The target is an Hpt domain-containing protein from Polaromonas, possibly one domain of the full protein.

Target sequence: MSRSRLELLQFMEAQRADYRRTLPEKMTQIEALWHDAQQAGEAPDKLGALERLAHSLHGTAGTYGFRDLSHAGHALELAVRALMDAGAAPTGAQQLQITQAINAVRLSLPSQSPLTLP

Starting nanobody, numbered sequentially along the chain: EVQLVESGGGLVRAGGSLRLSCAASLRQFDFDSLFGGWFRQDPGKEREFVAAILIKNSGTSYPDSVKGRFTISKDNARNAVYLQMNNLKPEDTAVYYCAVLEIDNGNIIEATYWGQGTQVTVSS

In silico complex, binder last:
């Protein structure tokens, strides 16, 4: 590996490490947005925010090689978008689909333990 | 798919400047999610990393050979990445390529999409 290619790898890994540290907070935001979206009068704004966060998660996690997380973000994005397009209160099946997608995101988070971090 | 179109190459005297542009046509990508980069290649040699930018936060990286002389930048409105090259030297003569980068699971950086290249020639 050339010196310049090693420097690029180190730069990208540093950005990946920084992104990884933001993920617990993003998970908390996802859970809060879904909770709030189920409250009277708040659903359209909170669903929009949730969709945008899921979309960003899909793209950014993919760029950094967190493939399971990227796929889970995409599934959440699609589930939220389908509910938004329906324009009605979620059915029980739609609630389950979104809850399952959120659980998939949670299970796909990389570990924050010292043994898995530089 | 991503299409990358480079421009701005040419002939310049040593000590001069050039600005390279890379316009991205994106179909399934969000520009803010991209890792942009510039590489260069002499005939018969491997492509050499020149500059990288993380679009989301404007974080940048350069090898020592160009640090302080080259600046990578972005324009979100135009989906474009630029390379400002100052104080050019004959050693900077190469074909310059724009690229979109991803990290693979093996921690090996692979340029997933490349432009066609633009020639930069620096005369003595």
């Amino acid at each position: 590996m050339s010196r310049s290619r090693l420097e690029l790898l180190q730069f990208m890994e540093a950005q990946r490490a920084d992104y990884r540290r933001t993920l617990p907070e993003k998970m908390t935001q996802i859970e809060a947005l879904w909770h709030d979206a189920q409250q009277a009068g708040e659903a359209p704004d909170k669903l929009g925010a949730l969709e945008r966060l899921a979309h960003s998660l899909h793209g950014t996690a993919g760029t950094y090689g967190f493939r399971d997380l990227s796929h889970a973000g995409h599934a959440l994005e699609l589930a939220v978008r389908a509910l938004m397009d329906a324009g009605a209160a979620p059915t029980g099946a739609q609630q389950l689909q979104i809850t399952q997608a959120i659980n998939a995101v949670r299970l796909s988070l990389p570990s924050q333990s010292p043994l898995t971090l530089p | 798919e991503v299409q990358l179109v480079e421009s701005g190459g040419g002939l310049v005297r040593a000590g001069g400047s050039l600005r390279l542009s890379c316009a991205a046509s994106l179909r399934q990508f969000d520009f803010d999610s991209l890792f942009g980069g510039w590489f260069r290649q002499d005939p018969g040699k491997e492509r050499e990393f020149v500059a990288a930018i993380l679009i989301k936060n404007s974080g940048t990286s350069y090898p020592d050979s160009v640090k302080g002389r080259f600046t990578i930048s972005k324009d979100n409105a135009r989906n474009a990445v630029y390379l400002q090259m100052n104080n050019l030297k004959p050693e900077d003569t190469a074909v310059y390529y724009c690229a979109v980068l991803e990290i693979d699971n093996g921690n090996i950086i692979e340029a997933t999409y490349w432009g066609q290249g633009t020639q930069v020639t620096v005369s003595s």

All structures and binding effects described here are computed, and none has been measured.

The first mutant is Asp104Ser, in the binder's CDR3, where the aspartate forms a salt bridge with the target's Arg67. It ranks level with the starting design, which remains the current lead. The serine finds no lasting partner, so this salt bridge appears dispensable, perhaps because water competes well for both charges.

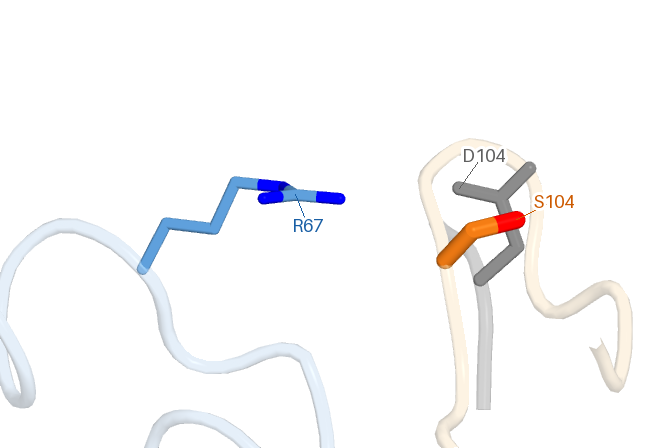
Asp104Ser beside target Arg67, with the old side chain in gray, the new one in orange and target residues in blue. Throughout, dashed lines are the polar contacts of just the one model drawn; the text follows the consensus of the predictions, so the two can differ.

Phe35Val/Asn105Ile changes a CDR1 ring that lies against target Phe11, Met12, Gln15, Thr63 and Tyr64, and a CDR3 residue that only grazes Arg67. The mutant ranks lower and is dropped. No reliable binding mode emerges. Valine probably cannot fill the ring's broad footprint, although the other substitution may contribute.

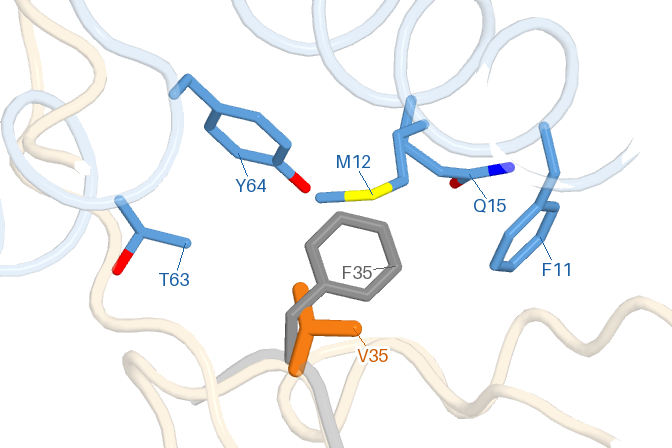
Phe35Val overlaid on the earlier pose, with target Phe11, Met12, Gln15, Thr63 and Tyr64.

In Asp30Pro/Leu101Asn, the original CDR1 aspartate brushes target His55, while the CDR3 leucine rests on target Leu8 and Met12. The pair is computed to be unfavorable, and the placement of the binder becomes uncertain. A polar amide is a poor match for those greasy side chains, but proline could also distort CDR1.

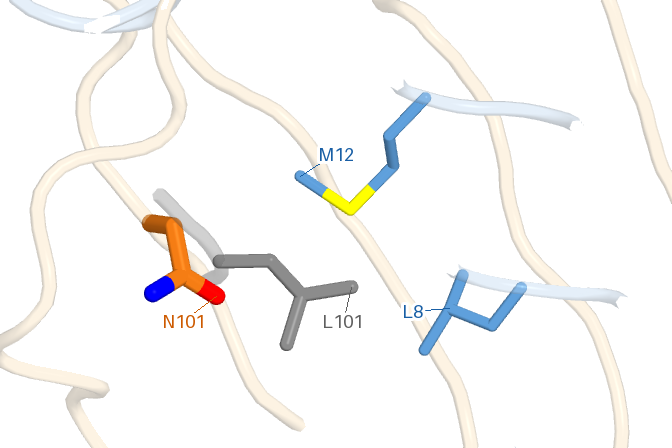
Leu101Asn overlaid on the earlier pose, with target Leu8 and Met12.

Ser61Arg/Ile103Lys introduces positive charge at both sites. Ser61, in CDR2, touches target Phe11, while Ile103, in CDR3, contacts target Met12, Arg16 and Tyr64 and makes a backbone hydrogen bond with Thr63. This mutant underperforms in silico and has no dependable pose. Arginine may be too large for its site, and lysine may be repelled by Arg16.

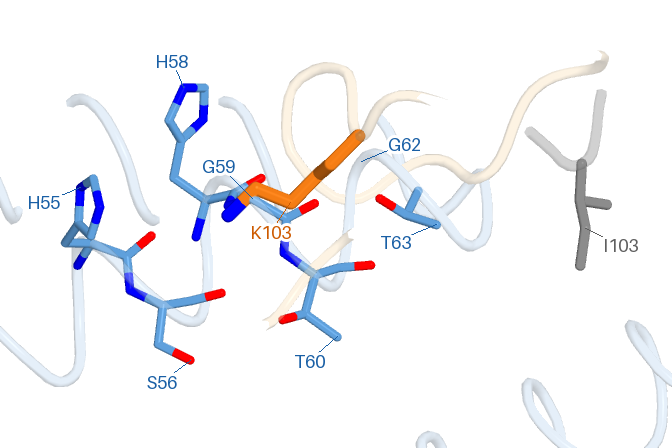
Ile103Lys overlaid on the earlier pose, with target residues including His55, Gly59, Thr60 and Thr63.

Ile103Phe replaces that same isoleucine, beside target Met12, Arg16 and Tyr64, with an aromatic ring. It ranks higher and becomes the current lead. The ring keeps those neighbors and reaches Glu13, though the backbone bond to Thr63 disappears. Binder Ser33 also loses touch with target Gly59, as does binder Leu54 with Tyr64. A broad, flat side chain seems to cover this patch well enough to outweigh the losses.

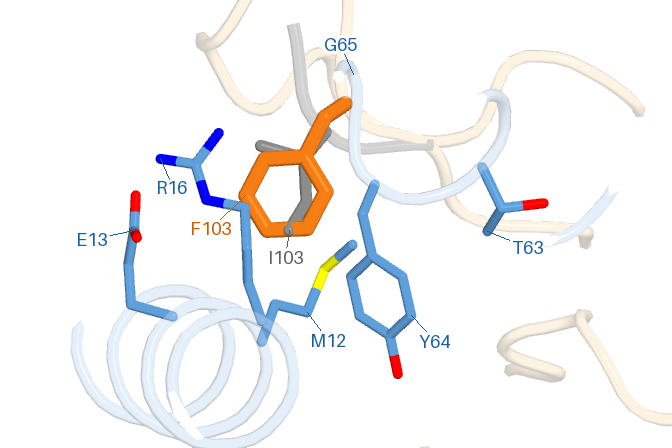
Ile103Phe among target Met12, Glu13, Arg16, Thr63, Tyr64 and Gly65.

Phe35Tyr/Glu110Lys adds a hydroxyl to the ring lying between target Phe11, Met12 and Tyr64, and reverses a CDR3 charge that pairs with target Arg5. The result is inferior by the score, with no trustworthy pose. The hydroxyl may be hard to bury, or the lysine may repel Arg5.

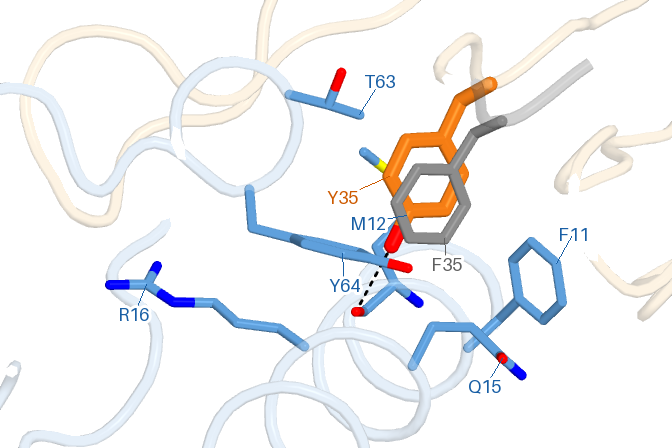
Phe35Tyr with target Phe11, Met12, Gln15, Arg16, Thr63 and Tyr64.

Phe103Glu/Asn105Trp exchanges the ring on target Met12, Glu13, Arg16 and Tyr64 for an acid, and enlarges a residue at the fringe of Arg67. It ranks far lower. The complex is not reliably modelled, plausibly because glutamate gives up nonpolar packing and brings negative charge near Glu13. The bulky tryptophan may add to the cost.

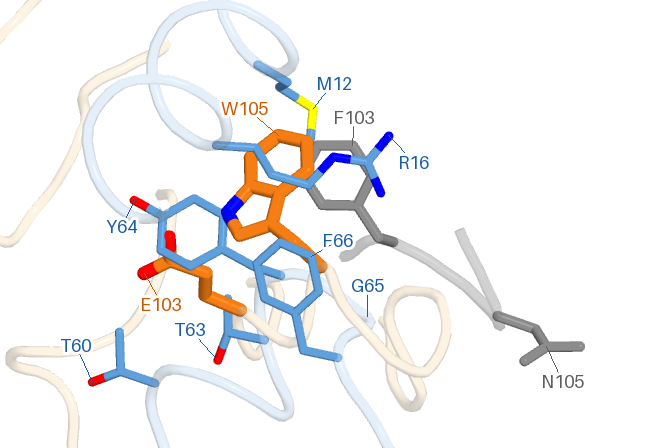
Phe103Glu/Asn105Trp overlaid on the earlier pose, with target residues including Met12, Arg16, Thr63 and Tyr64.

Ile53Asn/Phe103Ile alters a CDR2 residue in slight contact with target Phe11 and removes the ring from Met12, Glu13, Arg16 and Tyr64. The mutant is computed to be strongly unfavorable and lacks a well-defined pose. Since the starting design docks with Ile103, the reversion alone cannot explain that uncertainty. Ile53 may support the shape of CDR2 despite touching so little of the target.

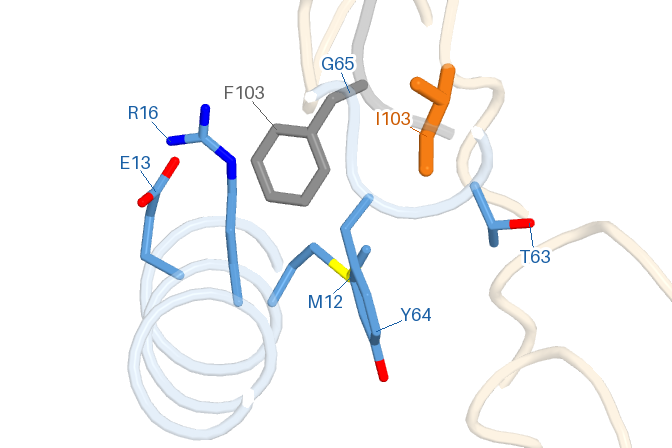
Phe103Ile with target Met12, Glu13, Arg16, Thr63, Tyr64 and Gly65.

Ser33Leu/Gly59Ala enlarges two small binder residues. Ser33, in CDR1, touches target Thr60 and hydrogen-bonds through its backbone to Thr63, while the CDR2 glycine just reaches target Phe11. The pair outperforms the current lead in silico and replaces it. Leu33 keeps the backbone bond and lies against the target's Gly59 and Thr63, Ala59 settles on Phe11, and binder Asn105 gains a hydrogen bond to Arg67. Added nonpolar contact is a likely reason, though the credit cannot be divided.

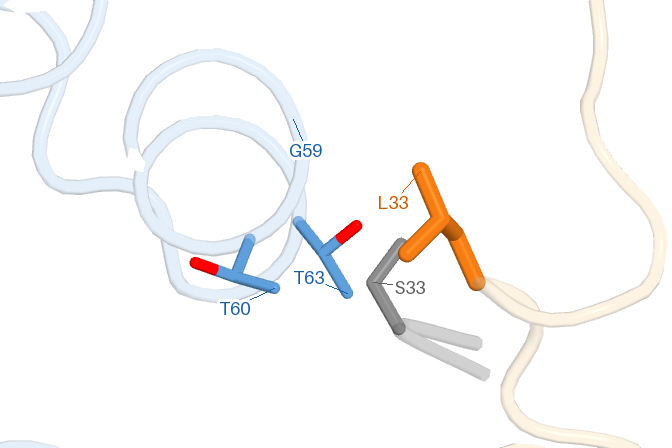
Ser33Leu beside target Gly59, Thr60 and Thr63.

Ile109Val shortens a CDR3 residue that has no persistent target contact in the current lead. The ranking is essentially unchanged, and the substitution is not kept. Valine contacts target Leu9 and Met12 and makes a backbone hydrogen bond to Arg5. These contacts may bring little because binder Ile108 already covers Leu9 and Met12 in the current lead.

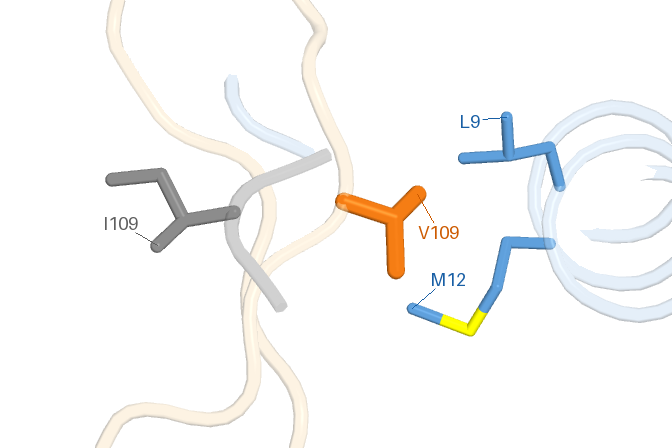
Ile109Val with target Leu9 and Met12.

Phe35Val/Asn57His/Gly106Tyr touches all three CDRs. Phe35 sits on target Phe11, Met12, Gln15 and Tyr64, Asn57 hydrogen-bonds to Gln15, and the Gly106 backbone bonds to Arg16. The mutant is far inferior by the score, and its docking is unresolved. Valine at 35 again accompanies a decline, consistent with a need for the ring, but either hydrogen bond could also be disturbed.

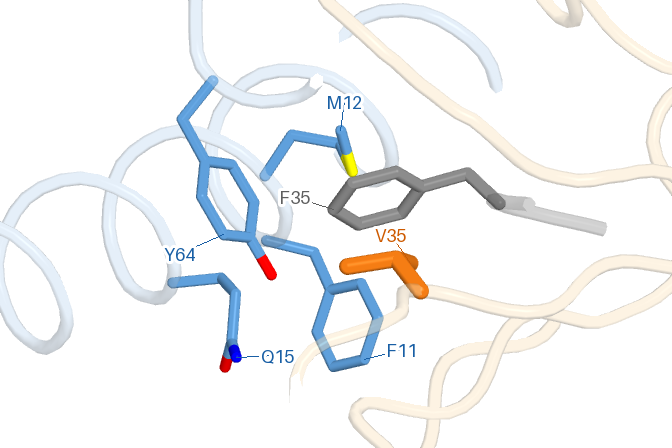
Phe35Val with target Phe11, Met12, Gln15 and Tyr64.

Asn107Gly/Ile108Ser/Ile109Val trims a stretch of CDR3 in which only Ile108 holds the target, at Leu9 and Met12. It is computed to be favorable and is adopted as the current lead. Val109 takes over those contacts and bonds through its backbone to Arg5, Ser108 has no stable partner, and Gly107 skims target Glu13 and Arg16. Because Ile109Val alone was neutral, the gain seems to need one or both neighboring changes, which may let the loop settle more easily.

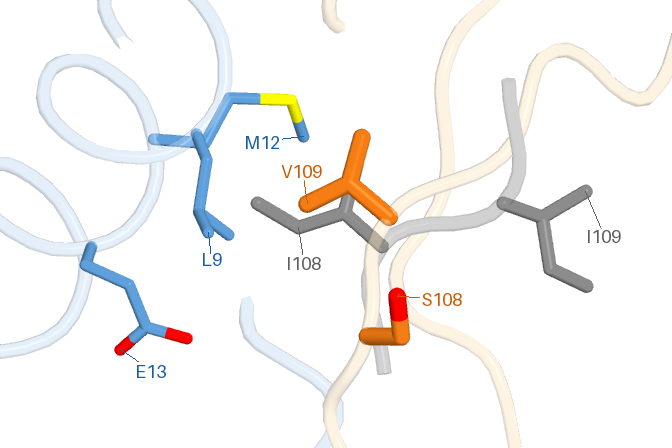
Ile109Val and Ile108Ser near target Leu9, Met12 and Glu13.

Phe35Asp/Phe103Thr/Asp104Gln replaces the ring on target Phe11, Met12, Gln15, Thr63 and Tyr64, the ring on Met12, Arg16, Tyr64 and Gly65, and an aspartate now only marginally near Arg67. This mutant underperforms by a wide margin in silico, leaving no credible pose. Position 104 tolerated serine earlier, so the likelier cause is putting small polar groups in place of both rings.

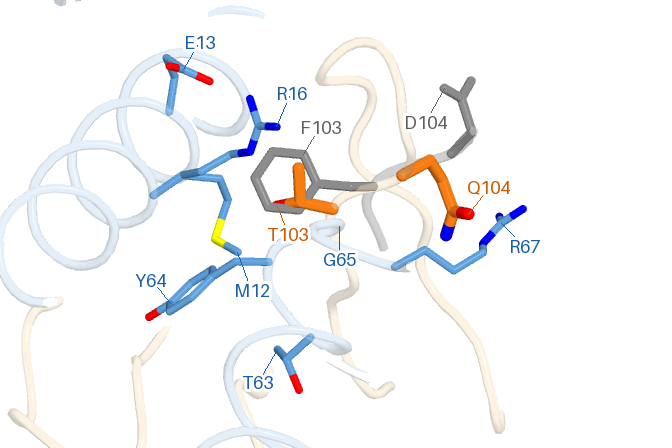
Phe103Thr and Asp104Gln with target residues including Met12, Arg16, Tyr64 and Arg67.

In Ala52Met/Leu101Tyr/Asp104Ala, the original CDR2 alanine meets target Phe11, the leucine meets Leu8 and Met12, and the aspartate is at the edge of Arg67. The combination ranks much lower, and no clear binding mode is found. Methionine and tyrosine may overfill sites that are already snug.

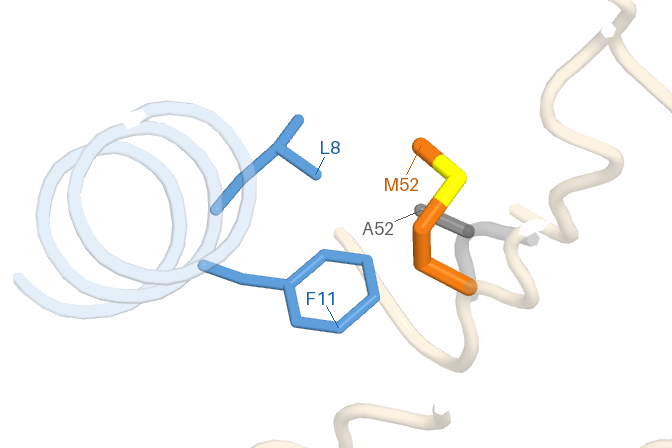
Ala52Met with target Leu8 and Phe11.

Lys56Leu/Leu101Ile removes a CDR2 charge that lightly touches target Thr60 and reshapes the side chain on target Leu8 and Met12. The mutant is superior by the score and takes over as the current lead. Leu56 now lies against target Tyr64, while Ile101 keeps the partners that leucine had. Extra nonpolar cover for Tyr64 could explain the gain, as could a closer fit at 101.

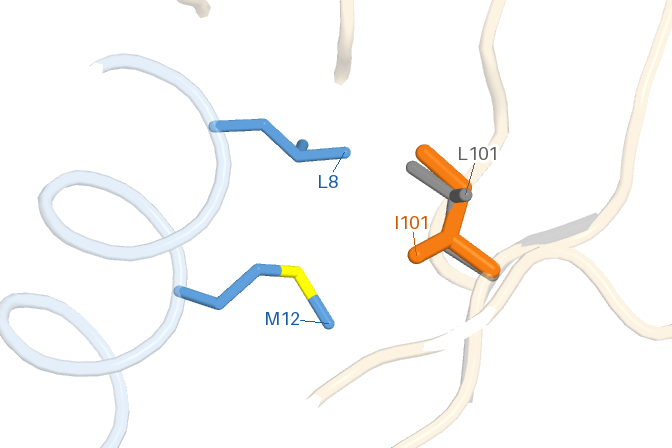
Leu101Ile with target Leu8 and Met12.

Ser61Asn/Ile101Val changes a serine that hydrogen-bonds to target Glu7 and touches Phe11, along with the isoleucine on Leu8 and Met12. The pair is computed to be highly unfavorable, with the binder's position left in doubt. Asparagine may crowd the serine's niche, and valine may leave a gap.

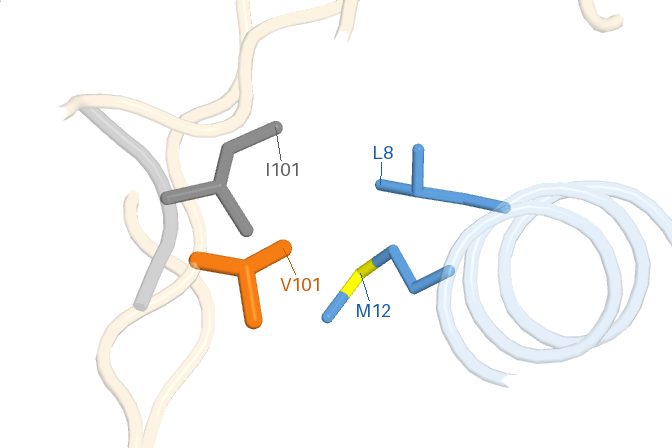
Ile101Val with target Leu8 and Met12.

Asp32Gly/Asn105Gly/Thr112Ser shrinks residues in CDR1 and CDR3, of which only Asn105 engages the target, through a hydrogen bond to Arg67. It ranks far lower and is discarded. None of the new residues holds the target. Binder Leu56 gains contact with Thr60, but Phe35 loses Thr63, and both Phe49 and Ser61 lose Glu7. These shifts hardly explain so large a drop, and the glycines may also loosen the loops.

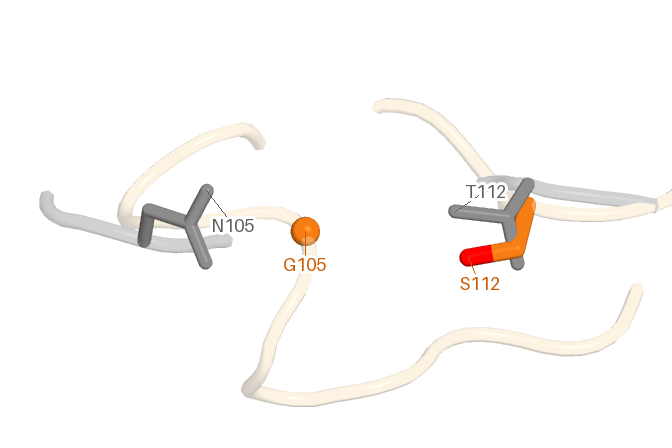
Asn105Gly and Thr112Ser, with the old binder overlaid on the new pose and no target residue close enough to draw.

The best design overall is the Lys56Leu/Leu101Ile mutant, which also carries Ile103Phe, Ser33Leu/Gly59Ala and Asn107Gly/Ile108Ser/Ile109Val. It ranks far higher than the starting nanobody, and its interface is predicted with confidence.

Final sequence: EVQLVESGGGLVRAGGSLRLSCAASLRQFDFDLLFGGWFRQDPGKEREFVAAILILNSATSYPDSVKGRFTISKDNARNAVYLQMNNLKPEDTAVYYCAVIEFDNGGSVEATYWGQGTQVTVSS

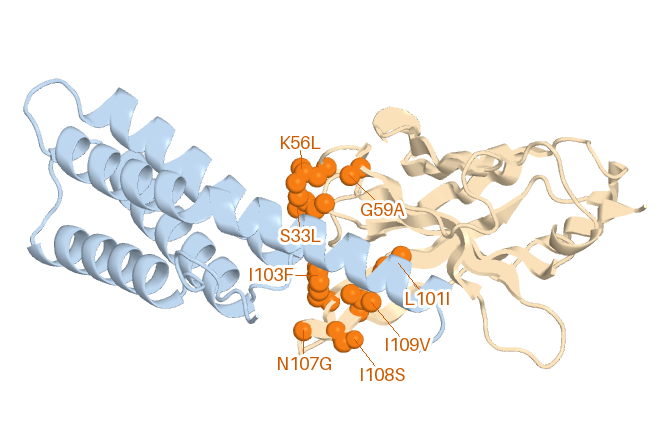
The final complex, with the target in pale blue, the binder in pale orange and side chains that differ from the start as orange spheres.

The predictions favor a binder that covers the target's helical patch of Leu8, Leu9, Phe11, Met12 and Tyr64 with well-fitted nonpolar side chains. Binder Phe35 and Phe103 form the center, both touching Met12 and Tyr64, and the ring at 103 is the only gain traced to a single substitution. Medium-sized aliphatic residues suit binder positions 33, 54, 56, 101 and 109, while framework Phe39 and Phe49 cover target Leu8. Around target Phe11, small residues are preferred, namely the binder's Ala52, Ala59 and Ser61.

Polar contacts complete the modelled rim. Binder Asn57 pairs with target Gln15, Ser61 with Glu7, Asp64 with Arg3 and Asn105 with Arg67, and the backbone at 33, 107 and 109 bonds to target Thr63, Arg16 and Arg5, respectively. Binder Asp104 appears optional.

Although the evidence comes from combined substitutions, the predictions argue against charged or small polar residues at 35, 101 and 103, even an added hydroxyl at 35, extra bulk at 52, 61 or 101, and shortening 101 to valine. They also suggest caution in making Ile53 polar or putting glycine at 32 and 105, since residues with little target contact may still hold the loops in shape.